# A nanobody against Lsr2 from Micrococcaceae

The target is an Lsr2 protein from Micrococcaceae, possibly a single domain of it. Its site spans several strands, an adjoining loop and two helical stretches.

Target sequence: MMIQLPGLAPNVRYRGPKDGPDIVRHEEGEVEWTVLWARYIVDGFAVSIGWDVGHPMGDFREPNKLTIEFDEVEYGTSENPSEESFEGGITTSLLRSIPMAHARALMREHHEQLSVASVRDEWAPFPSRVETDRDYTYVAAAYVALMKVSVEPIKRLAEWTDESIDTWSARLRRARAKGILEGKGRQAKVAPAYLQTRDQIWADMRARKEKPNGH

Starting nanobody: QVQLVESGGGLVQAGGSLRLSCAASGRTDIIGFTGWFRQAPGKERESVAAINVHRGITHYADSVKGRFTISRDNSKNTVYLQMNSLKPEDTAVYYCAATIFYGGLDYGYYHYWGQGTQVTVSS

The predicted pose of the binder on its target:
């Protein structure tokens, strides 16, 4: 289940890629950089909200670029069917319509989808039966890893295994009752007594997934 | 669709040096940050170092500052970790990771991961 994106006002249309930001690599002389763009049409104008990754002016998890320009290429086409007058140019009303919340949600969703996929690759396939302390350690470790990157970790686990949310919730309750899973929310962790078991599960999983040049 | 392959791990005596490599393939044009993370037996994965592959800005965990150096060779899509003055506490599986976002030392922002390479530092 994907994170729900906020709605767009009637005068705002999303025009970027269907499944994430528009990722653009820039080059000027020997300087290279990448900008992740959320792209929109706002009152007929092309509006782009950008994340210039690795900008030297500090930690920019928030957008640090904004462009607003007349969409001379697509205006009046199916991609920009606006018929509004541009009389008055870039107005305060247009600036207030810039969809910052949608852009932030798009980037958070894209980041979560990639991170969740990485956790799935690390821990799949999951045991079909969860009976032993090793099985519950596996369940707990996967949950802890997913909890760090997803707001709905139990839902993700249920989807991946084609099992119910109730089944996974019961497994996690049992893992806690066994003293294998400790803590709540983002502070959840595998109990210290079971960390060697977790590390062995990890080693076994990676050995089964060995690449031609891996070990 | 980014694949990362670590190399250069091994056994070394305390005080010695190793150089780890992280070769990237696939959609390497979208990578913004590459980082090194490690996991010692029975511990959680922790940050070591990270680099903005385009601008060369580096970050280091306090435990390795002054001893480890992260660097890049963009012509080979490869990031290196030079590890000097190694201690037994540096023994771990070292993982290369990449992100399209600003990653810094926050492992939660990394979403492409390598398989890991073992580093063992004997006393």
């Amino acid at each position: 289940m994907m994170i729900q994106l906020p709605g767009l006002a009637p005068n705002v249309r999303y025009r970027g890629p269907k499944d994430g930001p528009d990722i653009v690599r820039h080059e000027e002389g020997e300087v290279e950089w990448t900008v992740l763009w959320a792209r929109y049409i706002v009152d007929g104008f092309a509006v782009s909200i950008g994340w210039d990754v690795g900008h030297p002016m500090g930690d920019f998890r928030e957008p640090n670029k904004l462009t607003i320009e007349f969409d001379e290429v697509e205006y009046g086409t199916s991609e920009n069917p606006s018929e509004e007058s541009f009389e008055g140019g870039i107005t305060t009303s247009l600036l207030r319509s810039i969809p910052m919340a949608h852009a932030r949600a798009l980037m958070r969703e894209h980041h979560e989808q990639l991170s969740v996929a990485s956790v799935r690759d690390e821990w799949a396939p999951f045991p079909s039966r969860v009976e032993t302390d090793r099985d519950y350690t596996y369940v707990a470790a996967a949950y802890v890893a997913l909890m760090k990157v997803s707001v709905e970790p139990i839902k993700r686990l249920a989807e991946w295994t084609d099992e119910s949310i109730d089944t996974w919730s019961a497994r996690l309750r049992r893992a806690r009752a066994k003293g294998i899973l400790e803590g709540k929310g983002r502070q959840a962790k595998v109990a210290p007594a079971y960390l060697q078991t977790r590390d062995q599960i990890w080693a076994d999983m990676r050995a089964r997934k060995e690449k031609p040049n891996g070990h | 669709q980014v694949q990362l392959v670590e190399s250069g791990g091994g056994l070394v005596q305390a005080g010695g040096s190793l150089r780890l490599s992280c070769a990237a393939s696939g959609r390497t044009d979208i990578i913004g940050f590459t980082g090194w993370f490690r996991q010692a037996p029975g511990k959680e994965r922790e940050s070591v170092a990270a680099i903005n592959v385009h601008r060369g800005i580096t970050h280091y965990a306090d435990s390795v500052k002054g001893r480890f150096t992260i660097s890049r060779d963009n012509s080979k899509n490869t990031v290196y970790l030079q590890m000097n003055s190694l201690k037994p506490e540096d023994t771990a599986v070292y993982y290369c990771a990449a992100t399209i976002f600003y990653g810094g030392l926050d492992y939660g922002y990394y979403h492409y991961w390598g398989q890991g390479t073992q580093v063992t530092v004997s006393s």

Both chains are numbered sequentially, without an antibody scheme. Initially, the binder's CDR1 and CDR2 meet the strands and the loop around target G54. CDR3 lies against target L36 and the helix bearing H111 and L114, while the framework reaches target R198, W202 and R206. Nothing here is measured: all structures and outcomes are computed predictions.

## The binder loops at the target's strands and helix

Once Y102L and H111F are introduced, the binder is predicted to become weaker. Binder Y102 rests against target D59, and binder H111 lies on target L114 and S115, its backbone hydrogen-bonded to S118. The variant cannot be placed reliably, and either swap could be responsible.

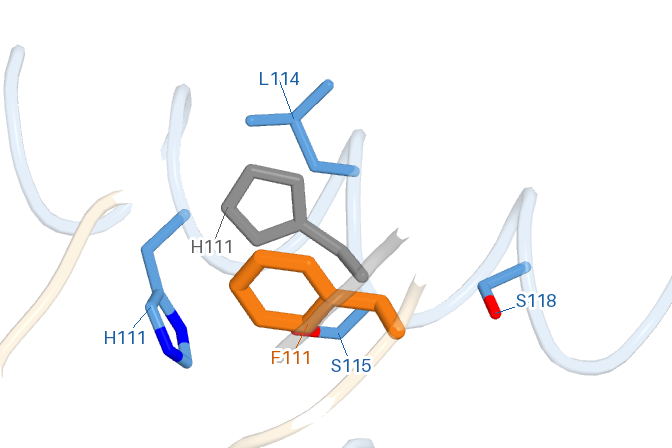
Binder H111F near target H111, L114, S115 and S118, with the old side chain gray, the new one orange and the target's residues blue. Throughout, dashed lines are the polar contacts of just the one model drawn; the text follows the consensus of the predictions, so the two can differ.

Calculations indicate that I100R strongly disfavors complex formation. Binder I100 sits against target L36 and L114, a nonpolar pair that probably accommodates a long, charged arginine poorly. No dependable binding mode emerges.

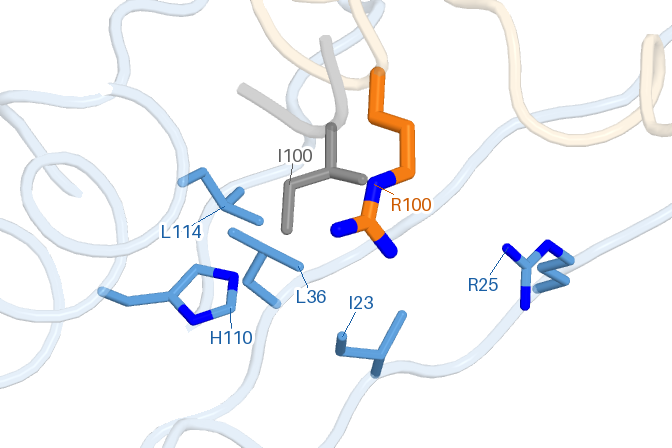
I100R with target I23, R25, L36, H110 and L114.

Versus the current lead, still the starting design, the F33H/F101I variant is predicted to be the weaker binder. Binder F33 covers target V53 and G54, while F101 meets target L36, M107, H110 and H111. Both swaps reduce nonpolar surface, but the new contacts are uncertain.

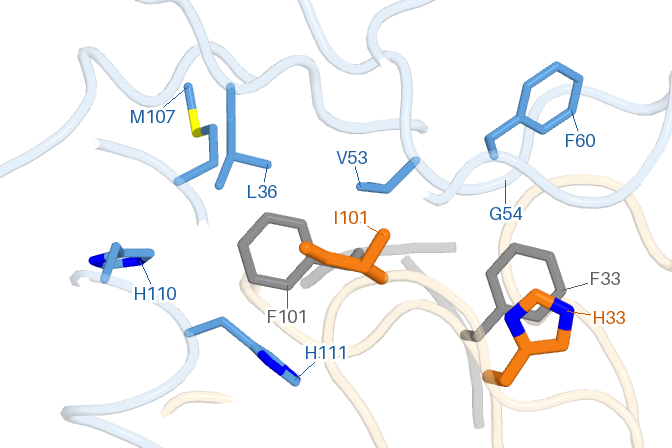
F101I and F33H with target L36, V53, G54, M107, H110 and H111.

With Y102L and D106W in CDR3, modelled binding weakens. The tyrosine beside target D59 is removed, and a bulky indole replaces an aspartate that has no lasting target partner. Without a reliable pose, the cause remains open.

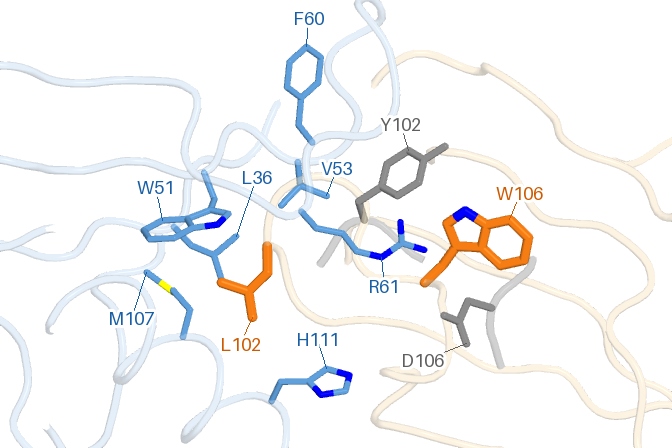
Y102L and D106W laid onto the earlier pose, with target L36, W51, F60, R61 and H111.

D29G with D106S is computed to disfavor the complex. Binder D29, in CDR1, only grazes target R25 and T34. Losing two negative charges may matter, but such sparse contacts do not explain why the variant has no settled placement.

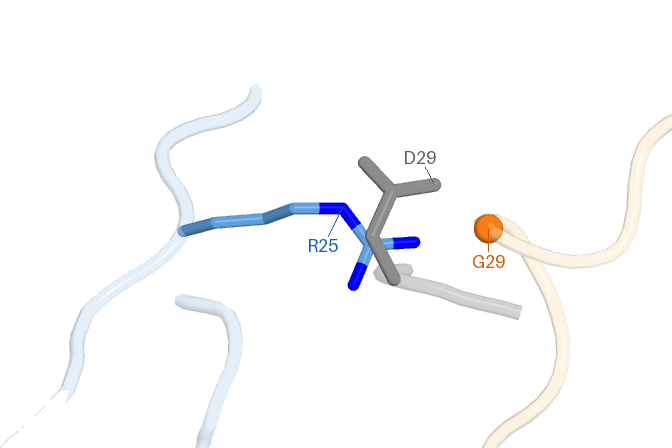
D29G beside target R25.

## CDR3 and the target's G54 loop

Against the current lead, the I100T variant is predicted to be the stronger binder, and it takes over. The pose shifts: position 100 trades packing on target L36 and L114 for a backbone-to-backbone hydrogen bond with target G54. The smaller, more polar threonine may let the two main chains approach. In the framework, binder Y95 and W113 gain contact with target W202, while binder G42 and K43 lose their hydrogen bonds to that helix.

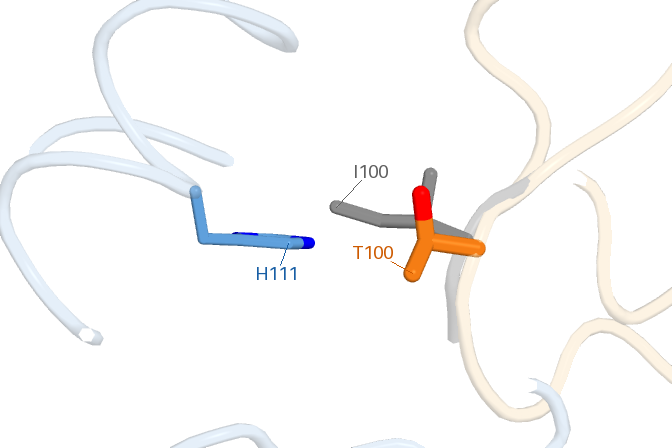
I100T near target H111, with the old binder laid onto the new pose.

Once T100V and Y112L are introduced, the binder is expected to become much weaker, with no trustworthy pose. Valine resembles threonine in shape but lacks its hydroxyl, which hints that polarity matters even though the bond to target G54 uses the backbone. However, replacing binder Y112, which brushes target L114 and S118, could also account for the loss.

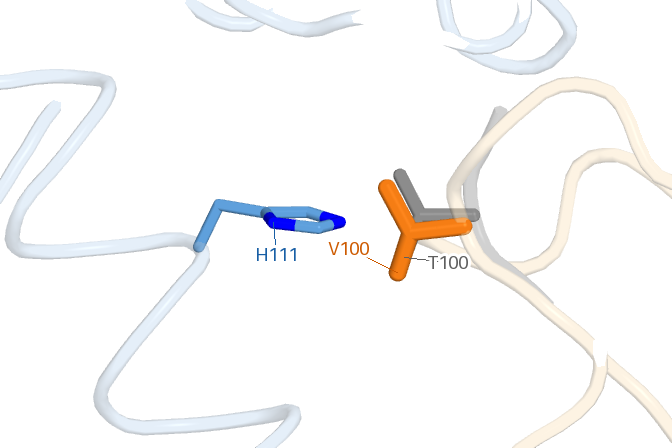
T100V laid onto the earlier pose, near target H111.

Calculations indicate that G32Q with Y102R disfavors association. Binder G32 skims target V53 and G54, whereas glutamine presses on V53. Binder Y102 now rests on target G58, but arginine only brushes G58 and D59, forming no salt bridge. The binder shifts, and its R45 pairs with target D199, but the hydrogen bonds from D29 to target T34 and from T100 to target G54 disappear. These losses may outweigh the framework's gains.

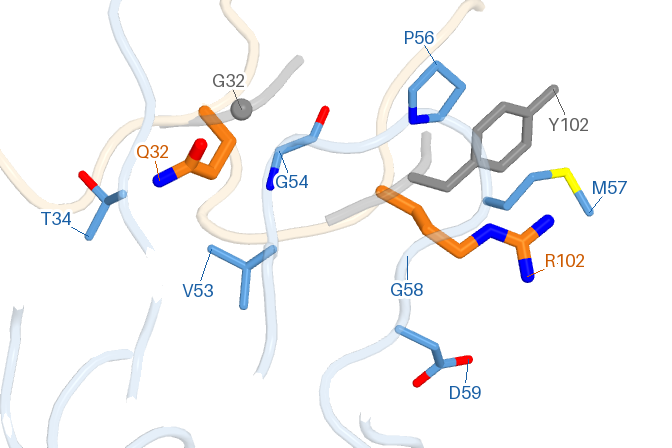
Y102R and G32Q with target T34, V53, G54, G58 and D59.

Compared with the current lead, F101I alone gives a weaker predicted binder. The phenylalanine lies against target G58 and F60; isoleucine keeps F60 but meets target H111 in place of G58. Farther away, binder W113 and G114 lose backbone hydrogen bonds to target R206. A flat ring seems to fit this loop better than a branched chain.

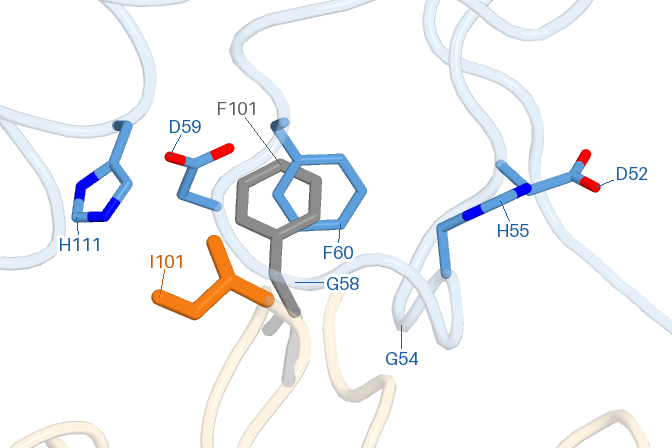
F101I with target G54, H55, G58, F60 and H111.

Once G108K enters CDR3, predicted binding falls sharply. The glycine has no persistent target contact in the current lead, and the variant cannot be positioned with confidence. A long, positive side chain may be unwelcome near target K148, although no contact demonstrates this.

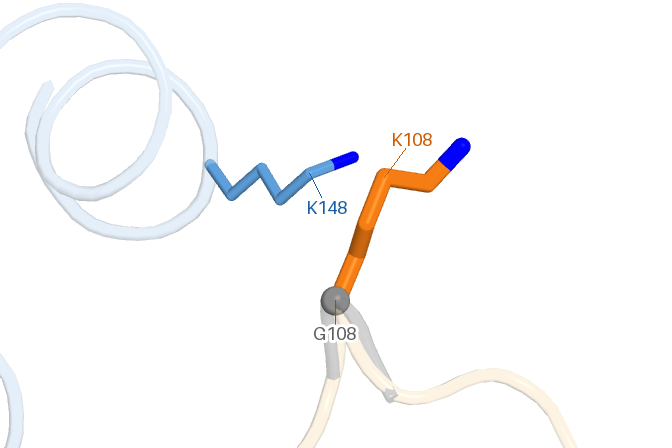
G108K laid onto the earlier pose, near target K148.

F101S with Y107W is computed to disfavor the complex strongly. Serine removes the ring that meets target G58 and F60, while tryptophan enlarges a residue that scarcely reaches target R198. The result fits a preference for an aromatic residue at binder position 101, but the swaps are inseparable and the new pose is uncertain.

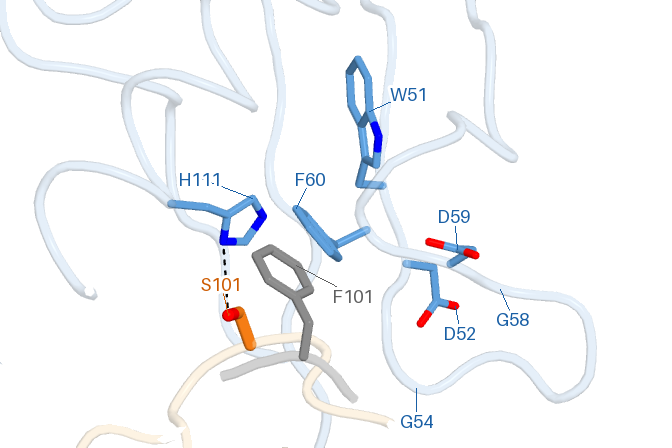
F101S with target W51, G54, G58, F60 and H111.

Versus the current lead, the T100I/H111K variant is predicted to bind far more weakly. It undoes the favorable threonine swap and puts a flexible cation where binder H111 contacts target S115 and hydrogen-bonds through its backbone to S118. Both changes may contribute, though no clear pose shows how.

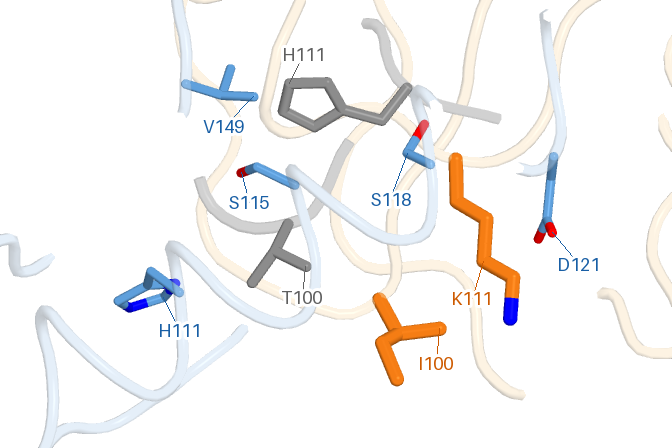
Binder H111K and T100I with target H111, S115, S118, D121 and V149.

## CDR1, CDR2 and the rim of the interface

With N52T and G108N, the modelled binder becomes much weaker. Binder N52, in CDR2, lightly touches target G54, and G108 has no steady partner. Both asparagine and glycine can adopt unusual backbone angles, so replacing them might reshape the loops. The variant's placement is unresolved, and the contacts offer no explanation.

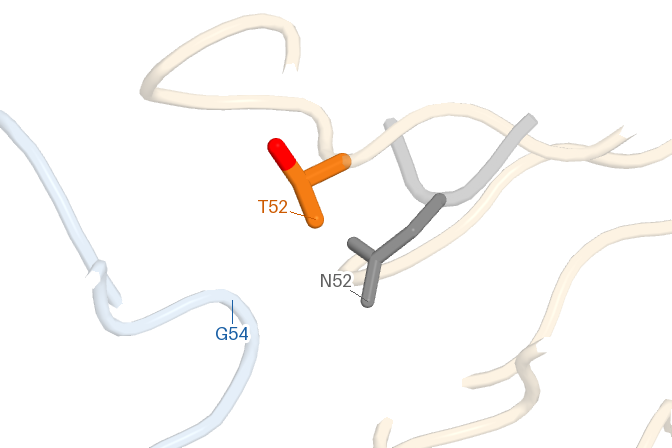
N52T beside target G54.

Calculations indicate that D29N with G32A strongly disfavors binding, leaving no reliable pose. The backbone of binder D29 hydrogen-bonds to target T34, and binder G32 lies close to target V53 and G54. Lost charge or a crowding methyl group could be responsible; earlier pairs that altered either position also fared worse.

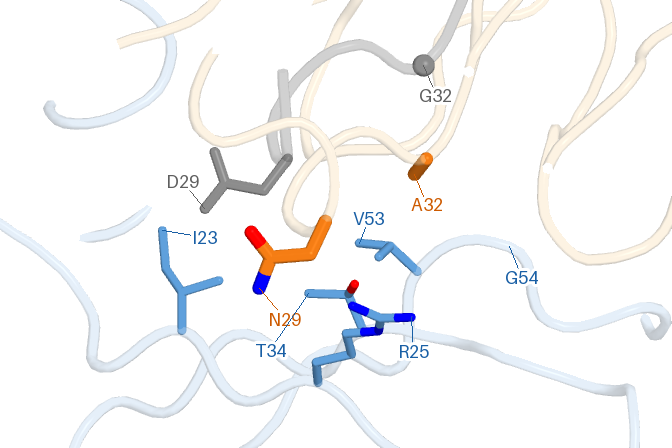
D29N and G32A with target I23, R25, T34, V53 and G54.

Against the current lead, the F33S/R55K variant is predicted to be a far stronger binder, and both swaps are kept. Beforehand, binder F33 grazes target G54 and binder R55 leans on target P56; neither replacement holds a steady contact. The pose shifts, giving binder D29 another hydrogen bond to target T34 and restoring those from binder G42 and K43 to target D199 and R198. Binder Y95 and W113 leave target W202. The benefit appears indirect, perhaps because smaller side chains let the nanobody reseat.

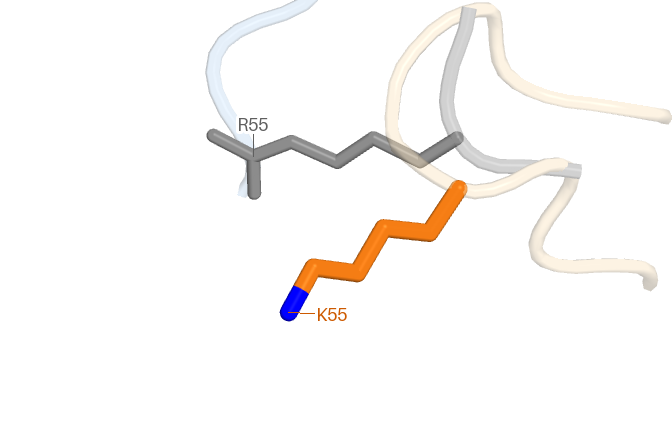
R55K, with the old binder laid onto the new pose and no target residue close enough to draw.

Once D29E and Y112R are introduced, the binder is expected to become much weaker. Glutamate retains the contact with target R25 and the backbone bond to T34, but lacks aspartate's additional hydrogen bond to T34. Arginine exchanges a glancing contact with target L114 for a salt bridge to target D121. Meanwhile, binder H54 loses its hold on target V53 and G54. The new charge pair apparently cannot offset the disturbance elsewhere.

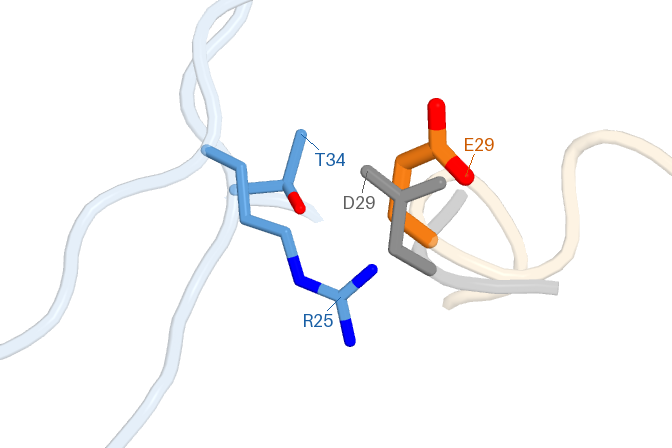
D29E with target R25 and T34.

T99G with G108D is computed to favor complex formation, and this variant becomes the current lead. Binder position 99 has no steady target contact before or after. Position 108 gives up a backbone hydrogen bond to target H111, the aspartate merely brushing H111 and S115. Elsewhere, binder F101 gains target W51 and binder Y95 gains target W202 and R206, although the extra bond to target T34 and the bond from binder G42 to target D199 are lost. Glycine may help CDR3 settle, but neither swap is tested alone.

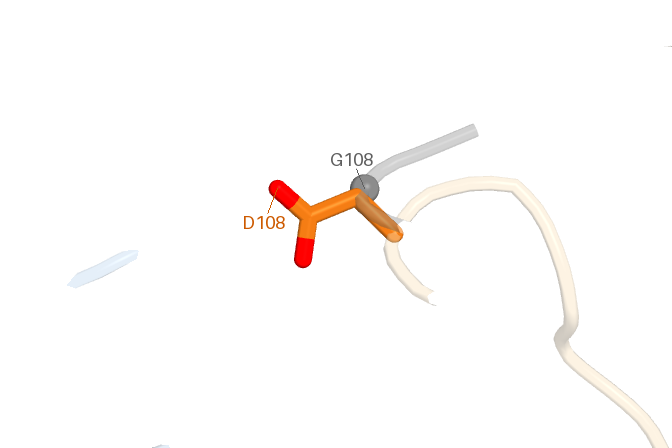
G108D, with no target residue close enough to draw.

## The interface as a whole

The best design carries F33S, R55K, T99G, I100T and G108D. It is predicted to bind far better than the starting nanobody, with a confidently modelled interface.

Final sequence: QVQLVESGGGLVQAGGSLRLSCAASGRTDIIGSTGWFRQAPGKERESVAAINVHKGITHYADSVKGRFTISRDNSKNTVYLQMNSLKPEDTAVYYCAAGTFYGGLDYDYYHYWGQGTQVTVSS

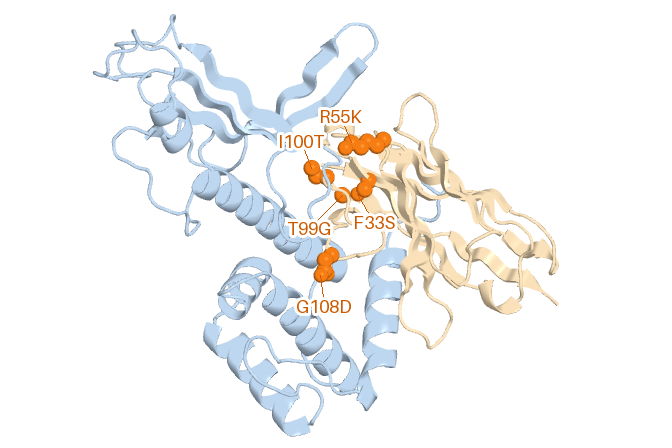
The final complex, with the target pale blue, the binder pale orange and the side chains that differ from the start as orange spheres.

The predictions favor a CDR3 that pairs its backbone with the target's loop, T100 with target G54 and Y102 with target H55 and M57. Small, polar threonine suits position 100, and an aromatic ring suits 101, against target L36, W51, H55 and M57. These two preferences have the support of single swaps. Rings also appear worth keeping at binder Y102, at Y109 against target M57 and H111, and at binder H111 along the target's helix from H111 to S118.

On either side, the models favor a short aspartate at binder position 29 beside target T34, and a framework that offers R45, Y95 and W113 to target W202 and acidic E44 to target R198. Serine at 33 with lysine at 55, and glycine at 99 with aspartate at 108, are favored only as pairs. The predictions argue against arginine at 100, isoleucine at 101 and lysine at 108, and more tentatively against enlarging binder G32.